# Nanobody mutations against a DUF6950 domain-containing protein

Target, a DUF6950 domain-containing protein from Pseudomonadota: MNVKKDFVALAEYISANTSTPFEWGKFDCCLAVADALRAMTGHDFAESFRGHYASKRGAAMALRRYGQGTIKDTLNHIFGPFKPRLNTGRGDVVLVHTDIGDALGVCFGGQIWCAAENGLQPLPMRRAICCWSVSCQ

Starting nanobody, numbered sequentially along the chain: QVQLVESGGGLVQPGGRLRLSCAASGFTFSAFGMQWYRQSPGTERELVAAISNDGSYADYGDSVKGRFTISRDNAKTTVYLEMNSLKPEDTATYYCSARKNYIQYWGRGTQVTVSS

Modelled complex:
Amino acid sequence: MNVKKDFVALAEYISANTSTPFEWGKFDCCLAVADALRAMTGHDFAESFRGHYASKRGAAMALRRYGQGTIKDTLNHIFGPFKPRLNTGRGDVVLVHTDIGDALGVCFGGQIWCAAENGLQPLPMRRAICCWSVSCQ
Amino acid sequence: QVQLVESGGGLVQPGGRLRLSCAASGFTFSAFGMQWYRQSPGTERELVAAISNDGSYADYGDSVKGRFTISRDNAKTTVYLEMNSLKPEDTATYYCSARKNYIQYWGRGTQVTVSS
Repeated sequence: MNVKKDFVALAEYISANTSTPFEWGKFDCCLAVADALRAMTGHDFAESFRGHYASKRGAAMALRRYGQGTIKDTLNHIFGPFKPRLNTGRGDVVLVHTDIGDALGVCFGGQIWCAAENGLQPLPMRRAICCWSVSCQ
Repeated sequence: QVQLVESGGGLVQPGGRLRLSCAASGFTFSAFGMQWYRQSPGTERELVAAISNDGSYADYGDSVKGRFTISRDNAKTTVYLEMNSLKPEDTATYYCSARKNYIQYWGRGTQVTVSS
């Protein structure tokens, strides 16, 4: 049920990736967060997706093929029902809307860290739509 | 040869303070996160404090938050634990640890005893 969380490892991951170029299927709005969670917990929550897409359209098809159709439904399946944004805590996965569609971030230091063109960038907490505690459902 | 050598332990009265040091050698210190663990007889080893490889982020066990401070000096390859407002419950062997991915190194420990 509860997963051990290494917030120092999360901090190191974020710091190391503030300049990593965005690349669909390698370092994108979802896989960057999956990598953050792997650093924090040792678990790869996106294992079934890796190697199966290389574009925005491919990511959407991968969600239908290997997930539950949408990011929100996929995360609800993995982590259980989302929480309201006001309940967001350190290490939570956060859903945000962006100009390229729905994206994920990880909550750390009172901010939402999301993969942008040139690395992880912080967004203010008011951008959160909803969130998930990292756990094995 | 990897070495982590703790020092600064000892006997101190409740409410006192101590500063632990851990001198590291034999590996690229600035690439590793550093931790302090402690263990009392009959208990499991517990994480006390951890600090990121560049020193920008630290985390603490609930029982020591606000009383203990971890820091590091990468130029001196040393990690520190400032221990304030010490309680009898803090009595333990304190171990320095270095971690990077699957690699973890341990020191031999230093005793801290908090007693009247």

All structures and outcomes here were predicted rather than measured, and real binding may differ.

## Gly33Ala and Ser52Arg

Predicted affinity fell sharply when the nanobody took Gly33Ala in CDR1 and Ser52Arg in CDR2. Ser52 had rested against Glu12 on a target helix, which Gly33 only grazed. The mutant could not be placed reliably, perhaps because arginine was too long to fit beside the helix, and the starting design remained the running best.

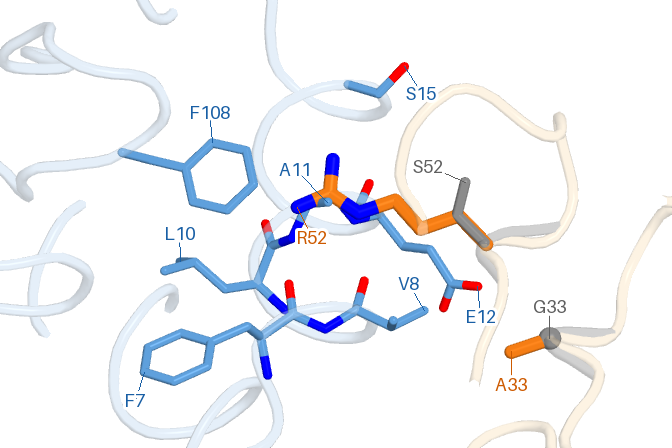
Ser52Arg and Gly33Ala overlaid on the earlier pose near target Val8, Ala11 and Glu12, with old side chains gray, new ones orange and target residues blue. Throughout, dashed lines are the polar contacts of just the one model drawn; a bond that most other predictions lack is treated as absent in the text.

## Arg99Lys and Tyr102Glu

The CDR3 pair Arg99Lys and Tyr102Glu was far inferior by the score and was dropped. Arg99 had formed a salt bridge with target Asp6, while Tyr102 had no consistent partner. No dependable pose emerged, although lysine preserved the positive charge, and the contacts did not explain why.

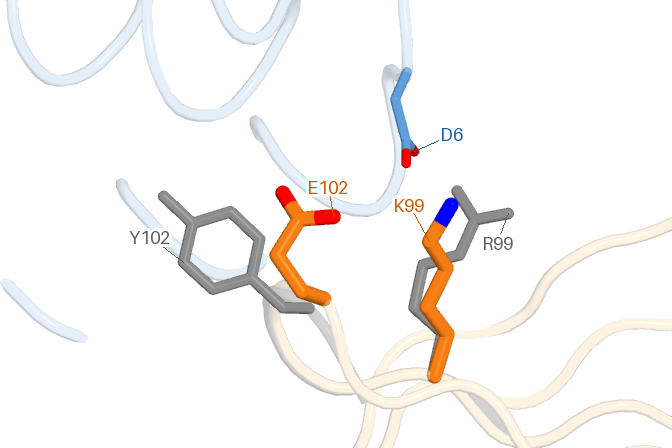
Arg99Lys and Tyr102Glu overlaid on the earlier pose, with target Asp6.

## Ser52Asp, Asp59Ser and Arg99Gly

With Ser52Asp, Asp59Ser and Arg99Gly, the nanobody was much less likely to bind, by the model. Both salt bridges lost their binder partner: CDR2's Asp59 had paired with target Arg90, and Arg99 with target Asp6. Asp52 also risked repelling target Glu12. Any of these could have left the mutant without a credible pose, and none was kept.

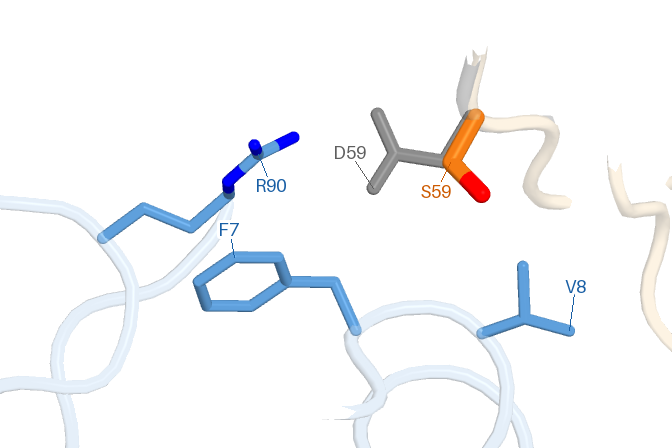
Asp59Ser overlaid on the earlier pose, with target Phe7, Val8 and Arg90.

## Gly33Ser and Ser52Thr

Predicted affinity rose greatly with Gly33Ser and Ser52Thr, making this mutant the running best. Thr52 kept serine's contact with target Glu12 and also reached Val8, while Ser33 brushed both. Threonine's extra methyl group plausibly suited the hydrophobic valine, although neither mutation was tested alone.

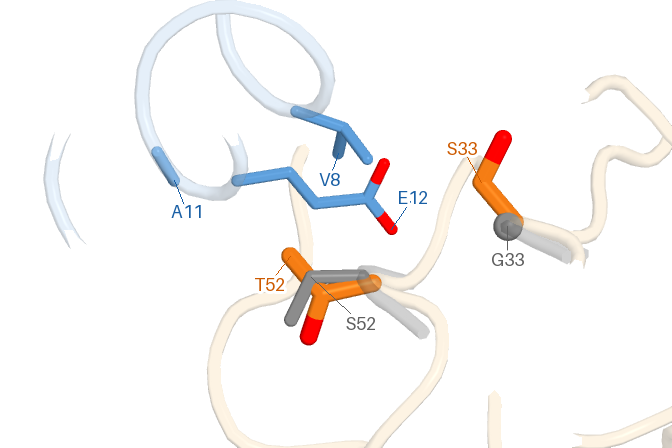
Ser52Thr and Gly33Ser beside target Val8, Ala11 and Glu12.

## Ile51Val and Tyr57Arg

Ile51Val and Tyr57Arg, both in CDR2, brought a large decrease in predicted affinity and were discarded. Ile51 had only skimmed target Val8, but Tyr57 had lain across target Phe7, Val8, Ala11 and Phe108 and hydrogen-bonded to Arg90. Arginine probably suited neither that hydrophobic patch nor the nearby positive charge, and the mutant's placement was uncertain.

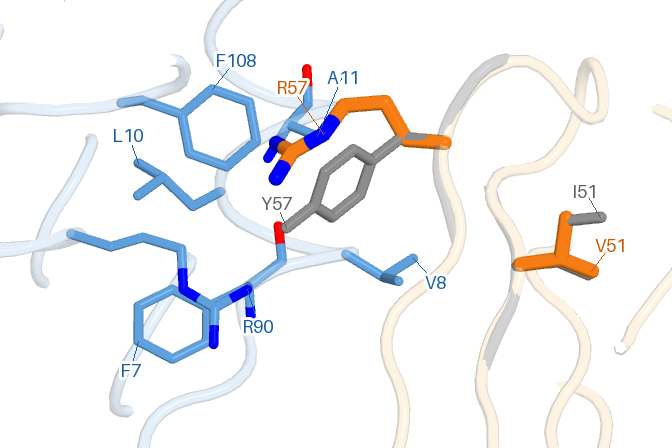
Tyr57Arg and Ile51Val overlaid on the earlier pose, with target Phe7, Val8, Arg90 and Phe108.

## Phe29Tyr, Lys100Arg and Tyr102Glu

The mutant carrying Phe29Tyr in CDR1 with Lys100Arg and Tyr102Glu in CDR3 was superior by the score and became the running best. None of these positions engaged the target consistently before or after, so the contacts left the gain unexplained. Tyr102Glu, dropped earlier, was at least tolerated in this setting.

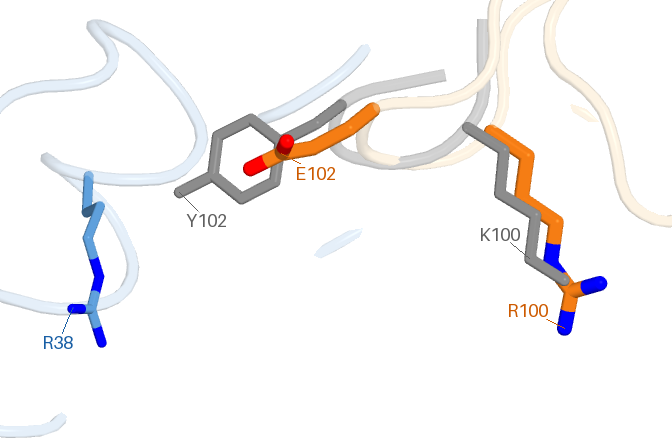
Tyr102Glu and Lys100Arg, shown with target Arg38.

## Ile51Arg and Arg99Lys

Predicted affinity increased with Ile51Arg and Arg99Lys, and both were carried forward. Arg99 had by then retained only slight contact with target Asp6, and Lys99 restored the salt bridge. Arg51 grazed target Val8 as isoleucine had, and binder Asp59 gained contact with target Phe7. The shorter lysine may have met Asp6 more readily here, but its earlier appearance in a far inferior mutant suggested that any benefit depended on the surrounding sequence.

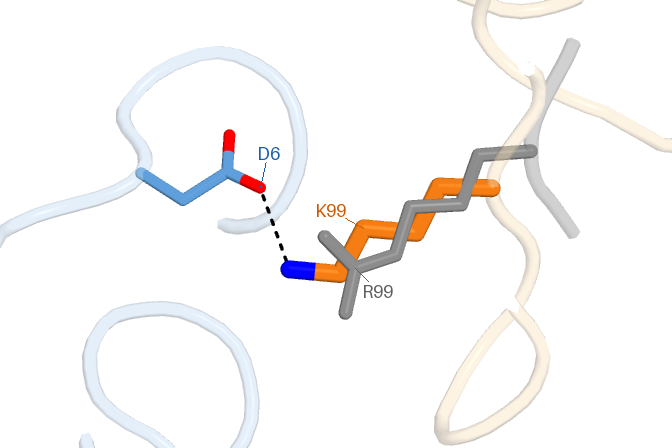
Arg99Lys beside target Asp6.

## Phe32Tyr and Ser33Asn

Phe32Tyr and Ser33Asn in CDR1 made binding far less likely, by the model, and were not retained. Position 32 had no lasting contact either way. Asn33 went beyond serine's light touch, pressing against target Val8 and hydrogen-bonding to Glu12. However, binder Thr52 and Asn53 lost their hold on Glu12, including Asn53's backbone hydrogen bond, so the larger side chain may have displaced CDR2.

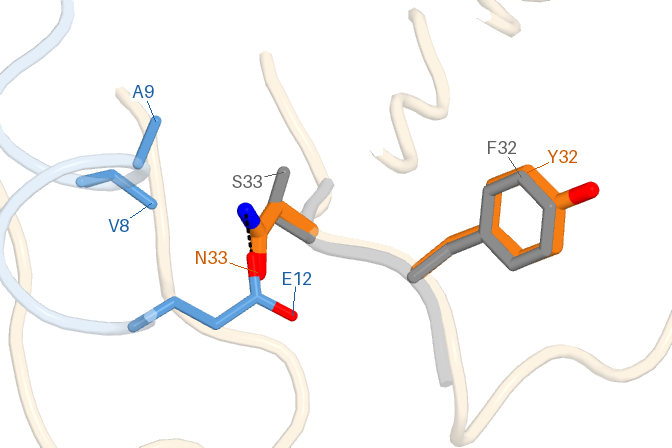
Ser33Asn and Phe32Tyr with target Val8, Ala9 and Glu12.

## Ser33Arg and Ala50Pro

Pairing Ser33Arg with Ala50Pro gave a mutant far inferior by the score, leaving the running best unchanged. Arg33 lay against target Val8 and Glu12 and formed salt bridges with Asp6 and Glu12, while Pro50 in CDR2 kept alanine's contact with Val8. Yet binder Thr52 left Val8, and Asn53 again lost Glu12. The new salt bridges apparently could not offset a disturbed CDR2, which arginine's bulk or proline's rigid backbone could have caused.

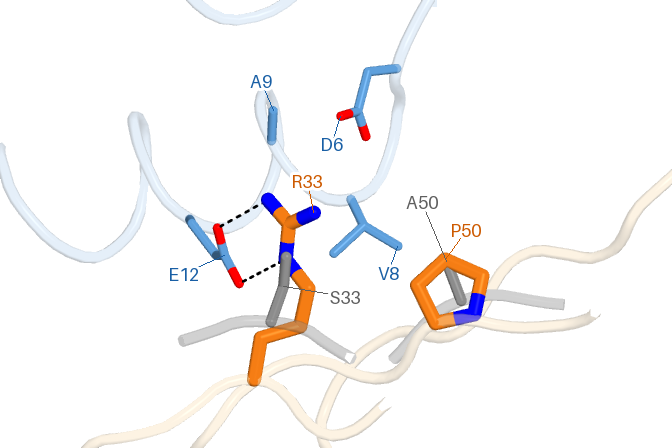
Ser33Arg and Ala50Pro with target Asp6, Val8 and Glu12.

## Ala50Tyr, Arg51Tyr and Thr52Tyr

Predicted affinity fell steeply with Ala50Tyr, Arg51Tyr and Thr52Tyr, and all three were set aside. Ala50 and Thr52 had fitted against target Val8, with Arg51 at the margin. No convincing pose remained, probably because three aromatic rings needed more room than the helix allowed.

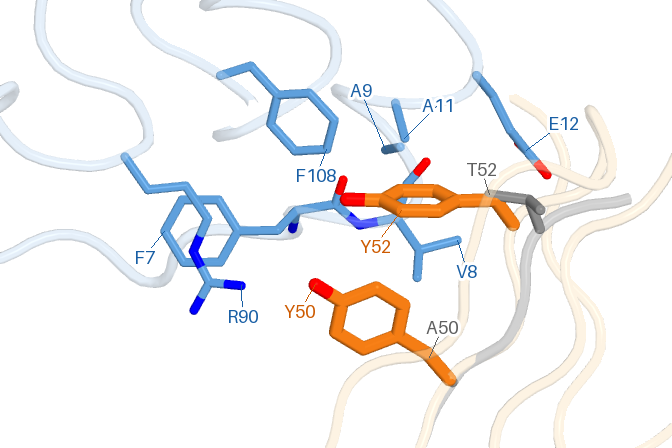
Thr52Tyr and Ala50Tyr overlaid on the earlier pose, with target Phe7, Val8 and Glu12.

## Ala50Leu and Tyr57Ile

By the score, Ala50Leu with Tyr57Ile was much inferior to the running best, which stood. The nanobody adopted a different pose. Leu50 reached beyond target Val8 to Ala11 and Phe108, previously covered by Tyr57, while Ile57 met target Ile14, Phe108 and Trp113 and lacked tyrosine's hydrogen bond to Arg90. Hydrophobic contact alone seemed insufficient to preserve the earlier fit.

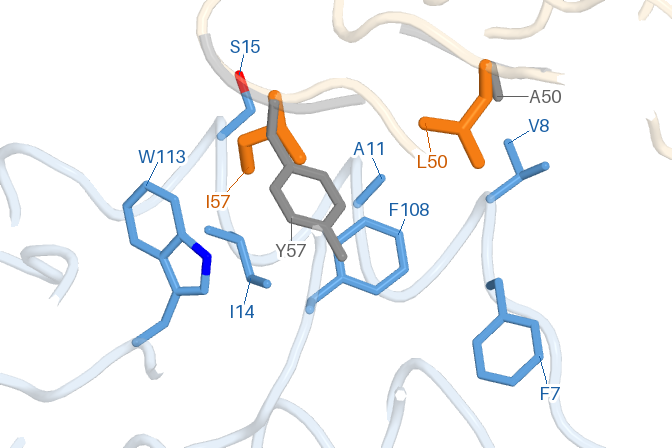
Tyr57Ile and Ala50Leu, with the old binder overlaid on the new pose near target Val8, Ile14, Phe108 and Trp113.

## Ala50Tyr, Tyr57Arg and Lys99Asn

The model rated the Ala50Tyr, Tyr57Arg and Lys99Asn mutant far less likely to bind, and it went no further. It added bulk beside target Val8, removed the ring from the hydrophobic patch and neutralized the partner of target Asp6. No reliable pose was found, and these possible causes could not be separated.

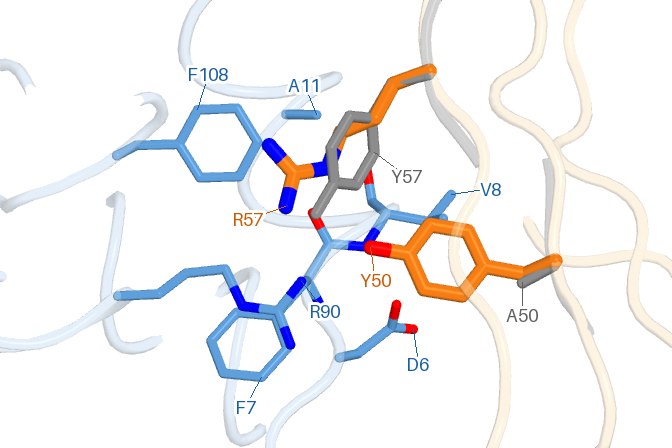
Tyr57Arg and Ala50Tyr overlaid on the earlier pose, with target Phe7, Val8, Arg90 and Phe108.

## Ser33Thr and Tyr57Trp

Ser33Thr and Tyr57Trp decreased predicted affinity greatly and were rejected. Though chemically conservative, they left the pose unresolved. Tryptophan was larger than Tyr57 and had no hydroxyl to offer target Arg90, while branched Thr33 may have crowded the helix that serine had just brushed.

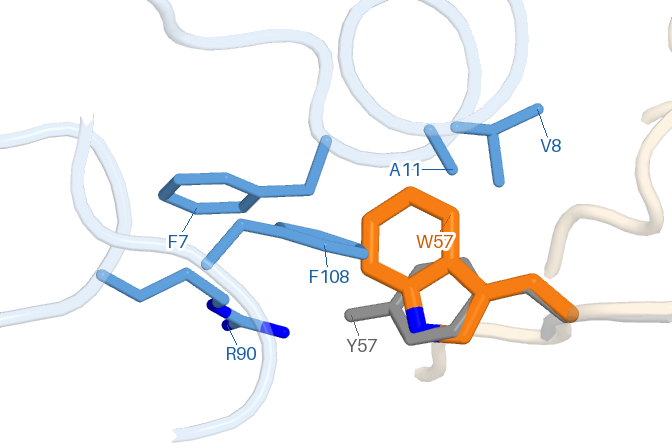
Tyr57Trp overlaid on the earlier pose, with target Phe7, Ala11, Arg90 and Phe108.

## Ser33Trp and Asp59Arg

A large fall in predicted affinity followed Ser33Trp and Asp59Arg, so neither was adopted. Asp59 had touched target Phe7 and paired with Arg90, which arginine would be expected to repel. Tryptophan probably overfilled serine's space near target Val8 and Glu12, and the mutant had no well-defined placement.

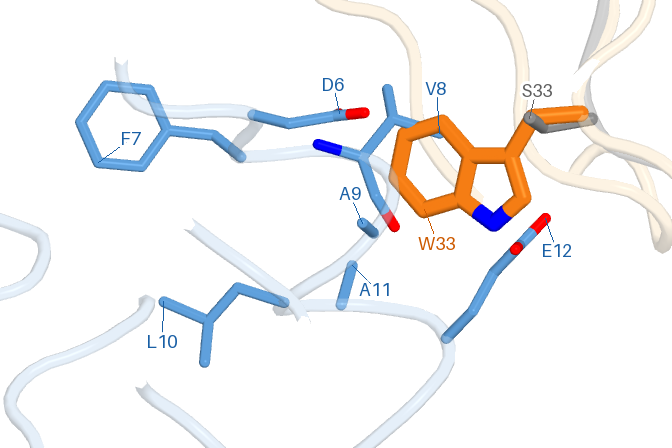
Ser33Trp overlaid on the earlier pose, with target Asp6, Val8, Ala9 and Glu12.

## Ala50Trp, Asp59Ala and Lys99His

Together, Ala50Trp, Asp59Ala and Lys99His were far inferior by the score and did not replace the running best. Alanine could not pair with target Arg90, mostly neutral histidine was a doubtful partner for target Asp6, and tryptophan likely crowded target Val8. The model settled on no trustworthy pose.

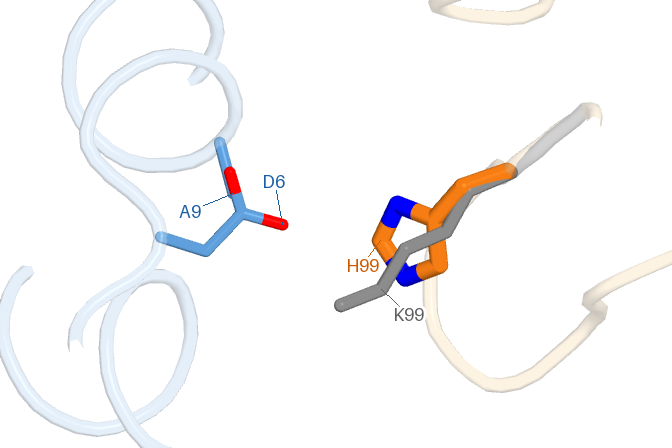
Lys99His overlaid on the earlier pose, with target Asp6 and Ala9.

## The resulting design and the target's preferences

The best design overall was the Ile51Arg and Arg99Lys mutant, which had inherited Phe29Tyr, Gly33Ser, Ser52Thr, Lys100Arg and Tyr102Glu. It was far superior to the start by the score, and its interface was predicted with confidence.

Final nanobody: QVQLVESGGGLVQPGGRLRLSCAASGFTYSAFSMQWYRQSPGTERELVAARTNDGSYADYGDSVKGRFTISRDNAKTTVYLEMNSLKPEDTATYYCSAKRNEIQYWGRGTQVTVSS

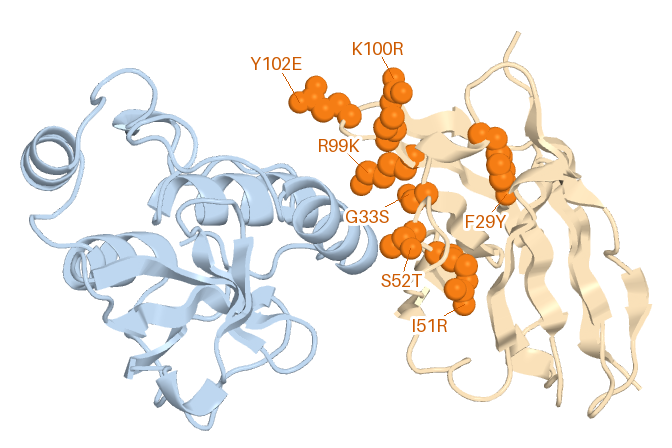
The whole final complex, with the target pale blue, the binder pale orange and side chains that differ from the start as orange spheres.

The predictions favored an interface carried by CDR2. Binder Tyr57 supplied a ring for target Phe7, Val8 and Ala11 on the helix and Phe108 on a strand, plus a hydrogen bond to Arg90. Compact Ala50 and Thr52 fitted against target Val8, while Thr52 and Asn53 held Glu12, the latter through a backbone hydrogen bond. The target's charged loop residues were matched by opposite charges: binder Asp59 for Arg90 and Lys99 for Asp6.

The predictions also favored a small serine at binder position 33, where added contacts came with losses in CDR2. They disfavored mutants that enlarged Ser33, Ala50 or Thr52, replaced Tyr57, or removed or reversed the charges that formed the salt bridges, though each such change was tested only alongside other mutations.